# A minibinder against a putative transcriptional regulator from Ewingella americana

Target sequence: MSELADLLRQGSLTAKEIMAQIGVSQATLSRRLAEQSDVRKIGRGKSTRYALLRPVGGESEFPLYRIDTQGHAEQIGSIVSIWPAESCAFETADGQCALFDGLPWFITDMRPQGFLGRAWGRDVSALLALPEDIKLWNESQTLLALSRHGNETVGNLIVGQAAYQQWALKPDESAVAWRGKISAFEDLAQKSLAGKRWALRQGGNSQSLAFLSSIRRSQLPTF

Starting minibinder sequence: SELEVIAYQEGDNFAILIRSEDGKSLFLQKVRNRFVVPVLDSEGELLRVVRHPGPFTEESLERVMRRLMEGLSPEQRAFVERALEAIKLVYFPR

Co-folded model of the target and the binder:
Amino acid sequence: MSELADLLRQGSLTAKEIMAQIGVSQATLSRRLAEQSDVRKIGRGKSTRYALLRPVGGESEFPLYRIDTQGHAEQIGSIVSIWPAESCAFETADGQCALFDGLPWFITDMRPQGFLGRAWGRDVSALLALPEDIKLWNESQTLLALSRHGNETVGNLIVGQAAYQQWALKPDESAVAWRGKISAFEDLAQKSLAGKRWALRQGGNSQSLAFLSSIRRSQLPTF
Amino acid sequence: SELEVIAYQEGDNFAILIRSEDGKSLFLQKVRNRFVVPVLDSEGELLRVVRHPGPFTEESLERVMRRLMEGLSPEQRAFVERALEAIKLVYFPR
Repeated sequence: MSELADLLRQGSLTAKEIMAQIGVSQATLSRRLAEQSDVRKIGRGKSTRYALLRPVGGESEFPLYRIDTQGHAEQIGSIVSIWPAESCAFETADGQCALFDGLPWFITDMRPQGFLGRAWGRDVSALLALPEDIKLWNESQTLLALSRHGNETVGNLIVGQAAYQQWALKPDESAVAWRGKISAFEDLAQKSLAGKRWALRQGGNSQSLAFLSSIRRSQLPTF
Repeated sequence: SELEVIAYQEGDNFAILIRSEDGKSLFLQKVRNRFVVPVLDSEGELLRVVRHPGPFTEESLERVMRRLMEGLSPEQRAFVERALEAIKLVYFPR
């Protein structure tokens, strides 16, 4: 446990800030940085900072992929978990960096919610020993869950190598997963007063949309 | 031919399923500021999925549905066009 690590545990710092706080030359700082394996240089040029890496599930760097409308994945950056607790950096592919006191909003927004996410949250919480209610997950728990099991979340982002690899390996599994989600949705909608059903009917050669109804009478029990 | 339309909404999130008599399906799932639209054929195999990384609007819906139609057969495109009309009636009524 070094003086440098103790300092960086309180937050990332520039080289100037480190030298000022521990009273060392640039040459001494360079040597100490080379000796400290869990210190990460983030950013570039005059905006360079040093951060102490913080493991989440045994990893500190989580690649972020964007899936385009053609189904191709591109890494757009990385989430780096750092000290102090719950902090992270987001480094873009072109080397720009932003610091966050927790997860960036675009990561927390990846959490499935509501009825469509409830089954995922139940399964993931059991596998990772997390609270069943996703709203109770802290930032590190959220990142862990998404990085291990976020390959099927809604939207175009995948965070973490494991989730990305699972996404890349499952073309047939994607059809099965979608059929399962559709079946679960139908069951929920049929059992809920909030579910709505219509028949869309075609009228001649013109676009004529059939009337909408909240419930089909033929689907009501007659016994 | 007739399409079955089923929708369910929970807060800012919703989903809508459109299904043809021969078993084609289009499912739109919207979660907060994103939505995804898989299309399955009558055998239940996945034809295409388009993900939209921004809000659900009439414009973004139309753009996604046009993207879904790329590479589909004329019959499959006709189904997606009718599904688009159904979704518009539910979420963007005149």

The target, a putative DNA-binding transcriptional regulator, offers an extended site. A helix bearing Trp178, Ile182 and Phe185 lies against the binder's β-sheet, and a strand around Trp198 runs beside the binder's first strand. Nearby are the target's stretch from Trp105 to Arg118 and its loop from Thr153 to Asn156.

All structures and binding effects described here are computational predictions, not measurements. Each variant is compared with its parent, the best design up to that point. Mutations are always in the binder, and residues numbered above 100 always belong to the target.

## R34N/P53T

The calculation strongly favors R34N/P53T. In the binder's fourth strand, Arg34 forms a salt bridge with target Asp109. The shorter Asn34 instead hydrogen-bonds to that residue's backbone and packs against Val154 as well as Gly155. In the fifth strand, Pro53 merely rests on Asn156, whereas Thr53 hydrogen-bonds to it and packs against Trp105 and Leu157.

The binder's Asn33 also gains contacts with Trp105 and Asp109. Compact polar side chains seem to suit this region of accessible backbone, although the pair does not reveal each mutation's share. Both are carried forward in the new parent.

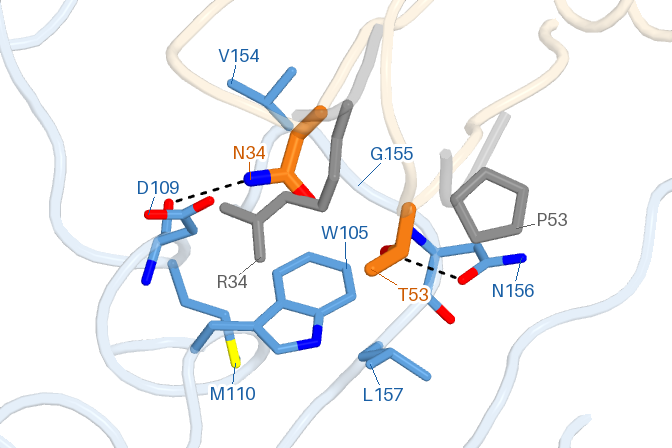
R34N/P53T near target Trp105, Asp109 and Val154 to Leu157, with old side chains gray, new ones orange and target residues blue. Only one of the repeated predictions is pictured each time, with dashes for its possible hydrogen bonds; the text follows the consensus of the predictions, so the two can differ.

## R32Y

Predicted binding is essentially unchanged by R32Y. From a binder loop, Arg32 packs against target Asp109, Arg111 and Gln113, hydrogen-bonding to Gln113 and the Arg111 backbone. Tyrosine keeps the Asp109 and Gln113 contacts but leaves Arg111. That loss may be offset by no longer placing two positive charges together. The parent retains arginine.

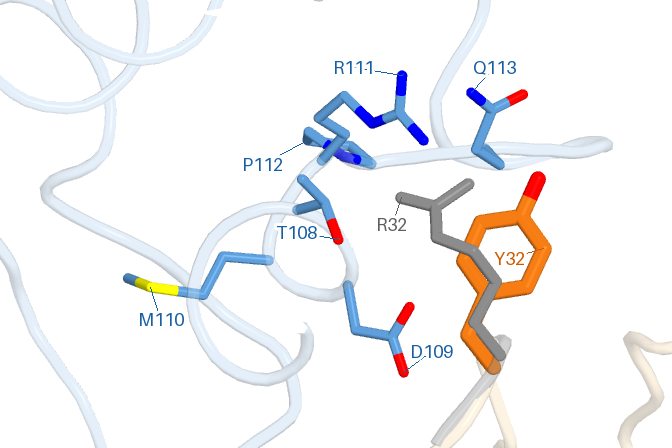
R32Y beside target residues Thr108 to Gln113.

## S25H/N33D

With S25H/N33D, predicted affinity is much lower. Ser25, in the binder's third strand, only grazes target Ile182, and histidine reaches Phe223. Asn33 packs against Trp105 and hydrogen-bonds with Asp109, while Asp33 makes no lasting contact. Aspartate lacks the amide's hydrogen-bond donor and would face another carboxylate, a plausible cause of the decline, though His25 may contribute.

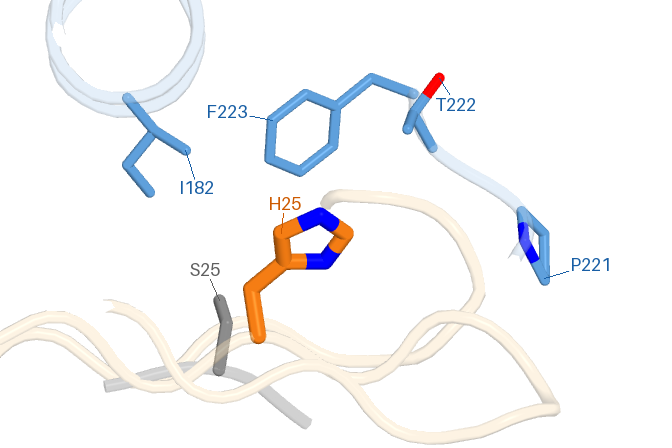
S25H with target Ile182 and Pro221 to Phe223.

## G54M/V90L

G54M/V90L is disfavored by the calculation. The binder's loop residue Gly54 lightly brushes target Trp105, and methionine finds no steady partner. In the second helix, Leu90 keeps valine's packing on Trp198 and adds Leu209. These contacts do not explain the decline; the loop may need glycine's flexibility, or leucine may fit the binder less well.

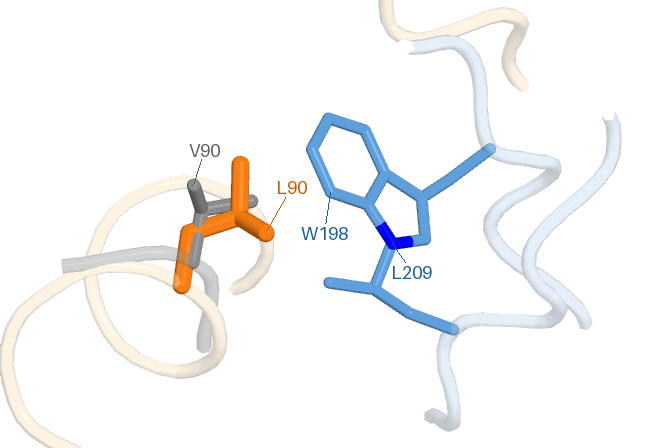
V90L near target Trp198 and Leu209.

## V49L/R51T

Predicted binding is sharply reduced by V49L/R51T, both in the fifth strand. Leu49 keeps valine's contact with target Trp178 but not with Glu173. Arg51 lies along Gly155 and Asn156, hydrogen-bonds to the backbone of Thr153 and Val154, and forms a salt bridge with Glu173. Threonine is too short to do this and only skims target Thr69. The lost arginine network is the likelier cause, though neither mutation is tested alone.

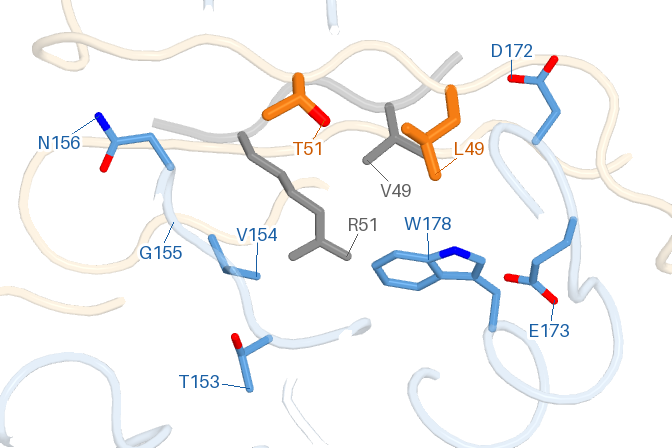
V49L/R51T with target Thr153 to Asn156, Glu173 and Trp178.

## P38F/R82E

The P38F/R82E variant has far lower predicted affinity. Pro38, in the fourth strand, sits on target Trp178. Phenylalanine extends to Lys181 and Ile182, but the binder's Phe27 and Val36 lose their packing on Trp178, suggesting that the ring crowds a fitted patch. In the second helix, Glu82 gives up arginine's hydrogen bond to Gln207 and touches Gln202 instead. Either change could be responsible.

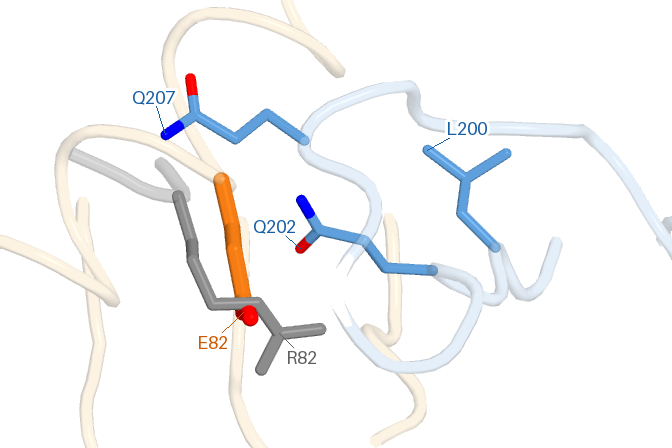
R82E with target Leu200, Gln202 and Gln207.

## E10V/R32G

The calculation strongly disfavors E10V/R32G and yields no reliable binding geometry. In the parent's first strand, Glu10 forms a salt bridge with target Arg118 and hydrogen-bonds to the Phe115 backbone. A valine side chain can do neither, and glycine removes the side chain that spans Asp109 to Gln113. Losing both holds on this stretch could explain the result, but the variant's own contacts are unknown.

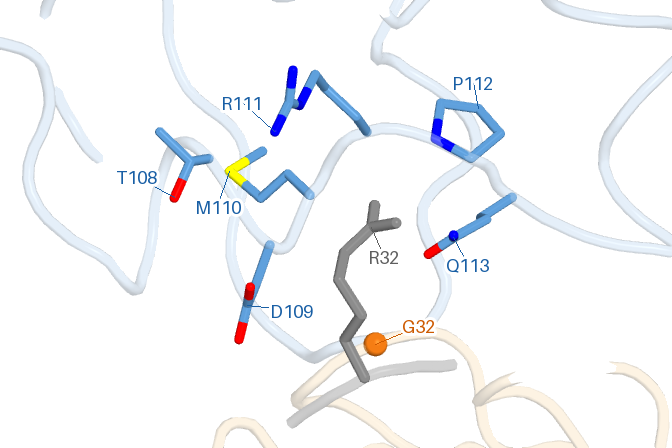
R32G beside target Thr108 to Gln113, with the variant superimposed on the parent's pose.

## T53A

T53A lowers predicted affinity substantially. Alanine still touches target Asn156 but loses threonine's hydrogen bonds to it, along with the packing on Trp105 and Leu157. The binder's Asn33 also lets go of Trp105 and Asp109. This single mutation shows that Thr53 matters in the model, probably because its hydroxyl and methyl groups serve adjacent polar and nonpolar surfaces and help seat the nearby binder loop.

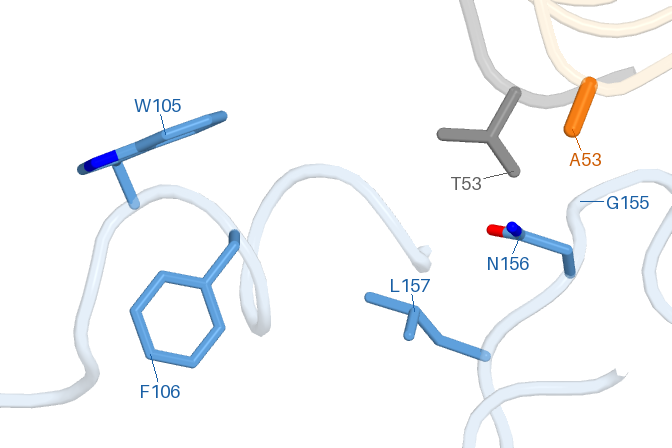
T53A with target Trp105, Phe106 and Gly155 to Leu157.

## V31R/N33E

For V31R/N33E, predicted binding is greatly reduced. Val31, in the third strand, packs against target Val154, whereas arginine has no stable contact. Glu33 likewise keeps none of asparagine's interactions, and the intervening Arg32 loses its hydrogen bond to the Arg111 backbone. The long, charged replacements appear to loosen this segment, with an acid again poorly matched to Asp109.

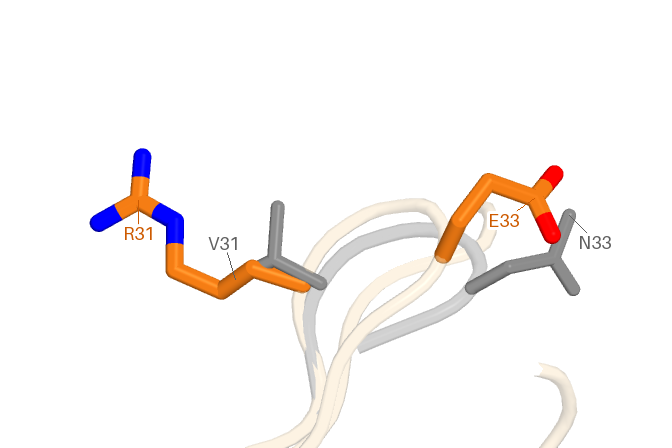
V31R/N33E with the parent binder superimposed on the new pose and no target residue near enough to be drawn.

## V31D/N33D

V31D/N33D is also heavily disfavored by the calculation. Asp31 preserves valine's contact with target Val154, adds Leu116 and hydrogen-bonds to the Gln113 backbone. Asp33, however, again loses Trp105 and Asp109, and Arg32 no longer packs on Asp109. The recurring loss points to the acid at position 33, although a charge beside nonpolar Val154 and Leu116 may carry its own cost.

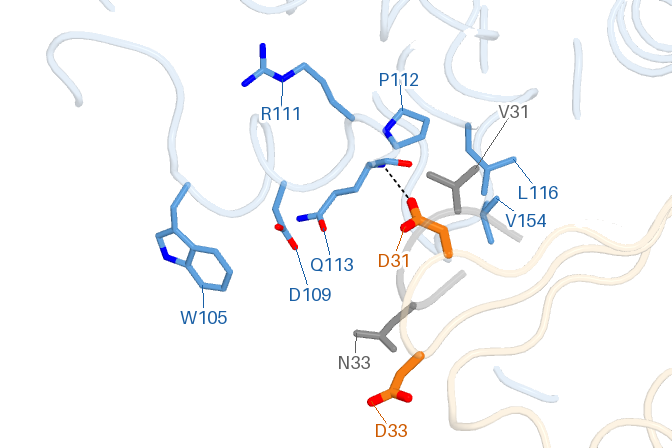
V31D/N33D with target Trp105, Asp109, Gln113, Leu116 and Val154.

## N34Q

Predicted affinity falls steeply with N34Q. Glutamine offers the same amide one methylene farther out, yet it loses the hydrogen bond to the backbone of target Asp109 and only grazes Val154 to Asn156. The binder's Arg32 also loses its hydrogen bonds to Arg111 and Gln113. The site apparently needs the amide at asparagine's reach.

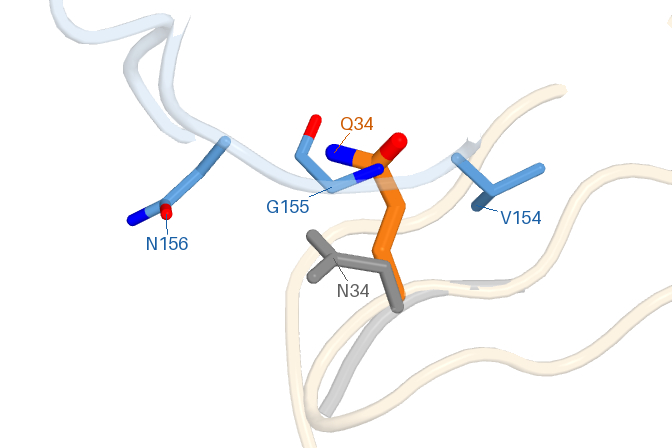
N34Q near target Val154 to Asn156, with the parent binder superimposed on the new pose.

## R32G/N34R

R32G/N34R leaves predicted binding much weaker. Gly32 keeps none of arginine's contacts. Arg34 retains asparagine's partners and adds backbone hydrogen bonds to target Met110 and Arg111, while the binder's Asn33 slips off Trp105. The added bonds evidently do not compensate. Since tyrosine is tolerated at position 32, glycine may provide too little surface or too much flexibility, but the return to Arg34 could also be costly.

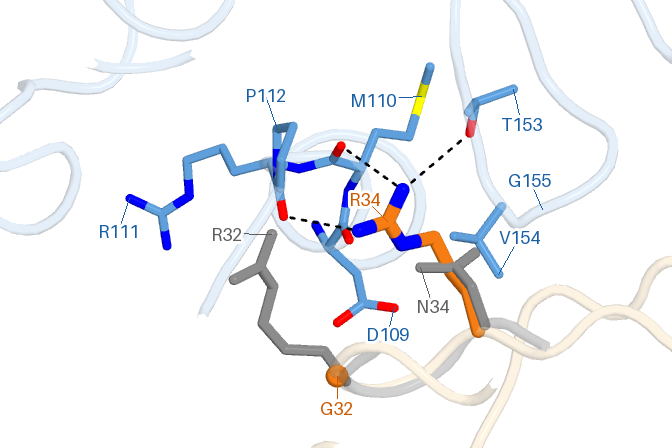
R32G/N34R with target Asp109 to Pro112 and Thr153 to Gly155.

## N33K/R51I

N33K/R51I is strongly disfavored, and the calculation cannot place this binder with confidence. Lysine replaces the short amide that meets target Trp105 and Asp109. Isoleucine cannot supply Arg51's backbone hydrogen bonds or its salt bridge with Glu173. With two parts of the interface altered and no dependable pose, the effect cannot be assigned to either.

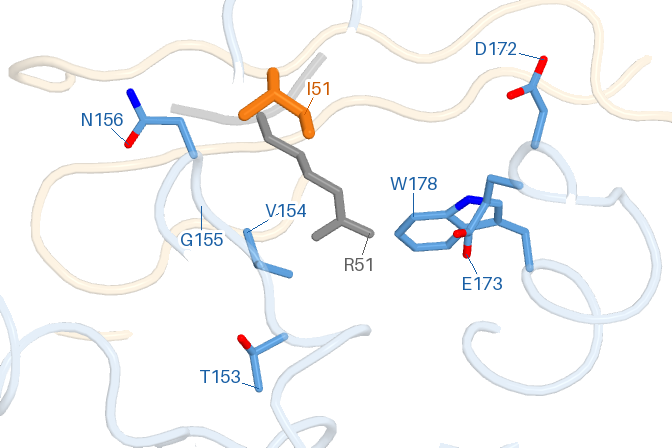
R51I with target Thr153 to Asn156, Glu173 and Trp178.

## A7P

Predicted binding is improved by A7P. In the first strand, Ala7 makes a backbone hydrogen bond with target Lys196 and packs against Trp198. Proline, which has no backbone NH, loses both interactions and only lightly touches Phe185 and Leu193. The contacts therefore do not account for the gain, though the ring might hold the strand in a useful shape. Pro7 joins Asn34 and Thr53 in the new parent.

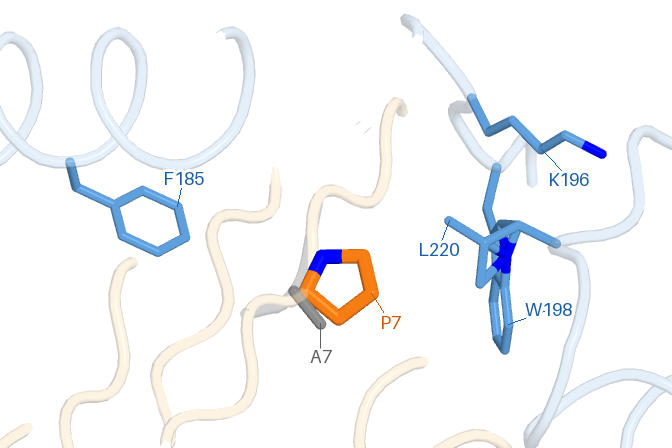
A7P with target Phe185, Lys196, Trp198 and Leu220.

## V36F/R48K

With V36F/R48K, predicted affinity is far lower. Val36, in the fourth strand, packs against both target Val154 and Trp178, whereas phenylalanine keeps only Trp178. In the fifth strand, Lys48 gives up arginine's marginal contact with target Thr69. The binder shifts, and its Arg32 loses contacts with Asp109 and Arg111. An oversized ring is a plausible cause, although the lysine is not tested separately.

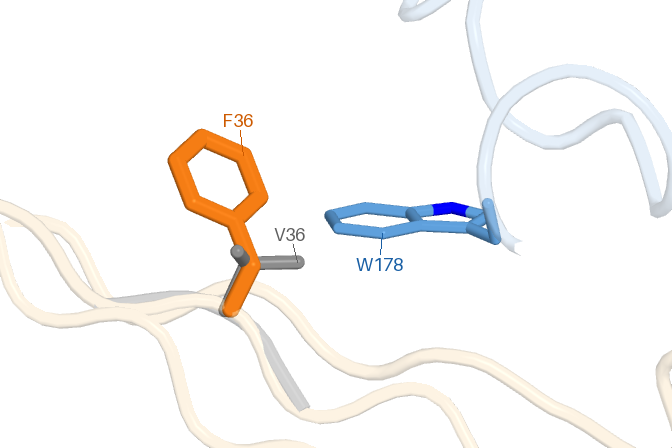
V36F near target Trp178, with the parent binder superimposed on the new pose.

## The resulting design

The best design carries A7P/R34N/P53T. Its predicted binding is much better than that of the starting sequence, and its interface is modelled with confidence.

Final sequence: SELEVIPYQEGDNFAILIRSEDGKSLFLQKVRNNFVVPVLDSEGELLRVVRHTGPFTEESLERVMRRLMEGLSPEQRAFVERALEAIKLVYFPR

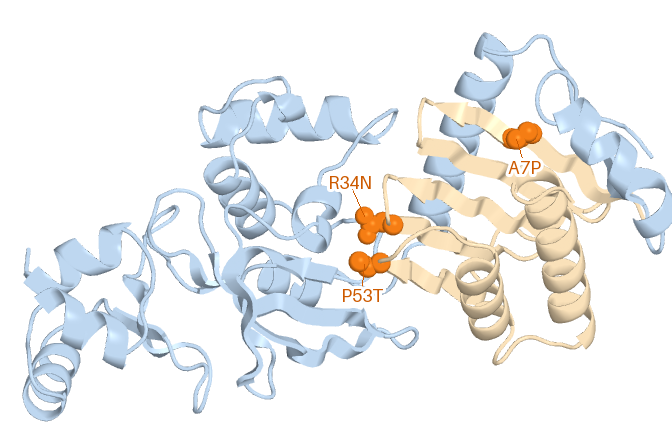
The final complex, with the target pale blue, the binder pale orange and the side chains that differ from the start as orange spheres.

## What the target wants from a binder

The predictions favor a nonpolar sheet face against target Trp178, Ile182 and Phe185, supplied by binder Ile6, Tyr8, Ala15, Leu17, Phe27, Val36 and Pro38. Most of these are never varied, but variants with phenylalanine at 36 or 38 fare poorly. Proline is preferred to alanine at 7, for reasons the contacts leave open.

Around target Trp105, Asp109 and Val154 to Leu157, the calculation favors compact polar side chains. Single mutations support Asn34 over glutamine and Thr53 over alanine. Paired mutations suggest keeping Asn33, Val31, and the charged Glu10 and Arg51, which reach target backbone as well as Arg118 and Glu173, respectively. Position 32 accepts arginine or tyrosine.

The predictions argue against charges at 31 and 33, glycine at 32, shorter side chains at 51, and added bulk that gains contacts while displacing those of its neighbors.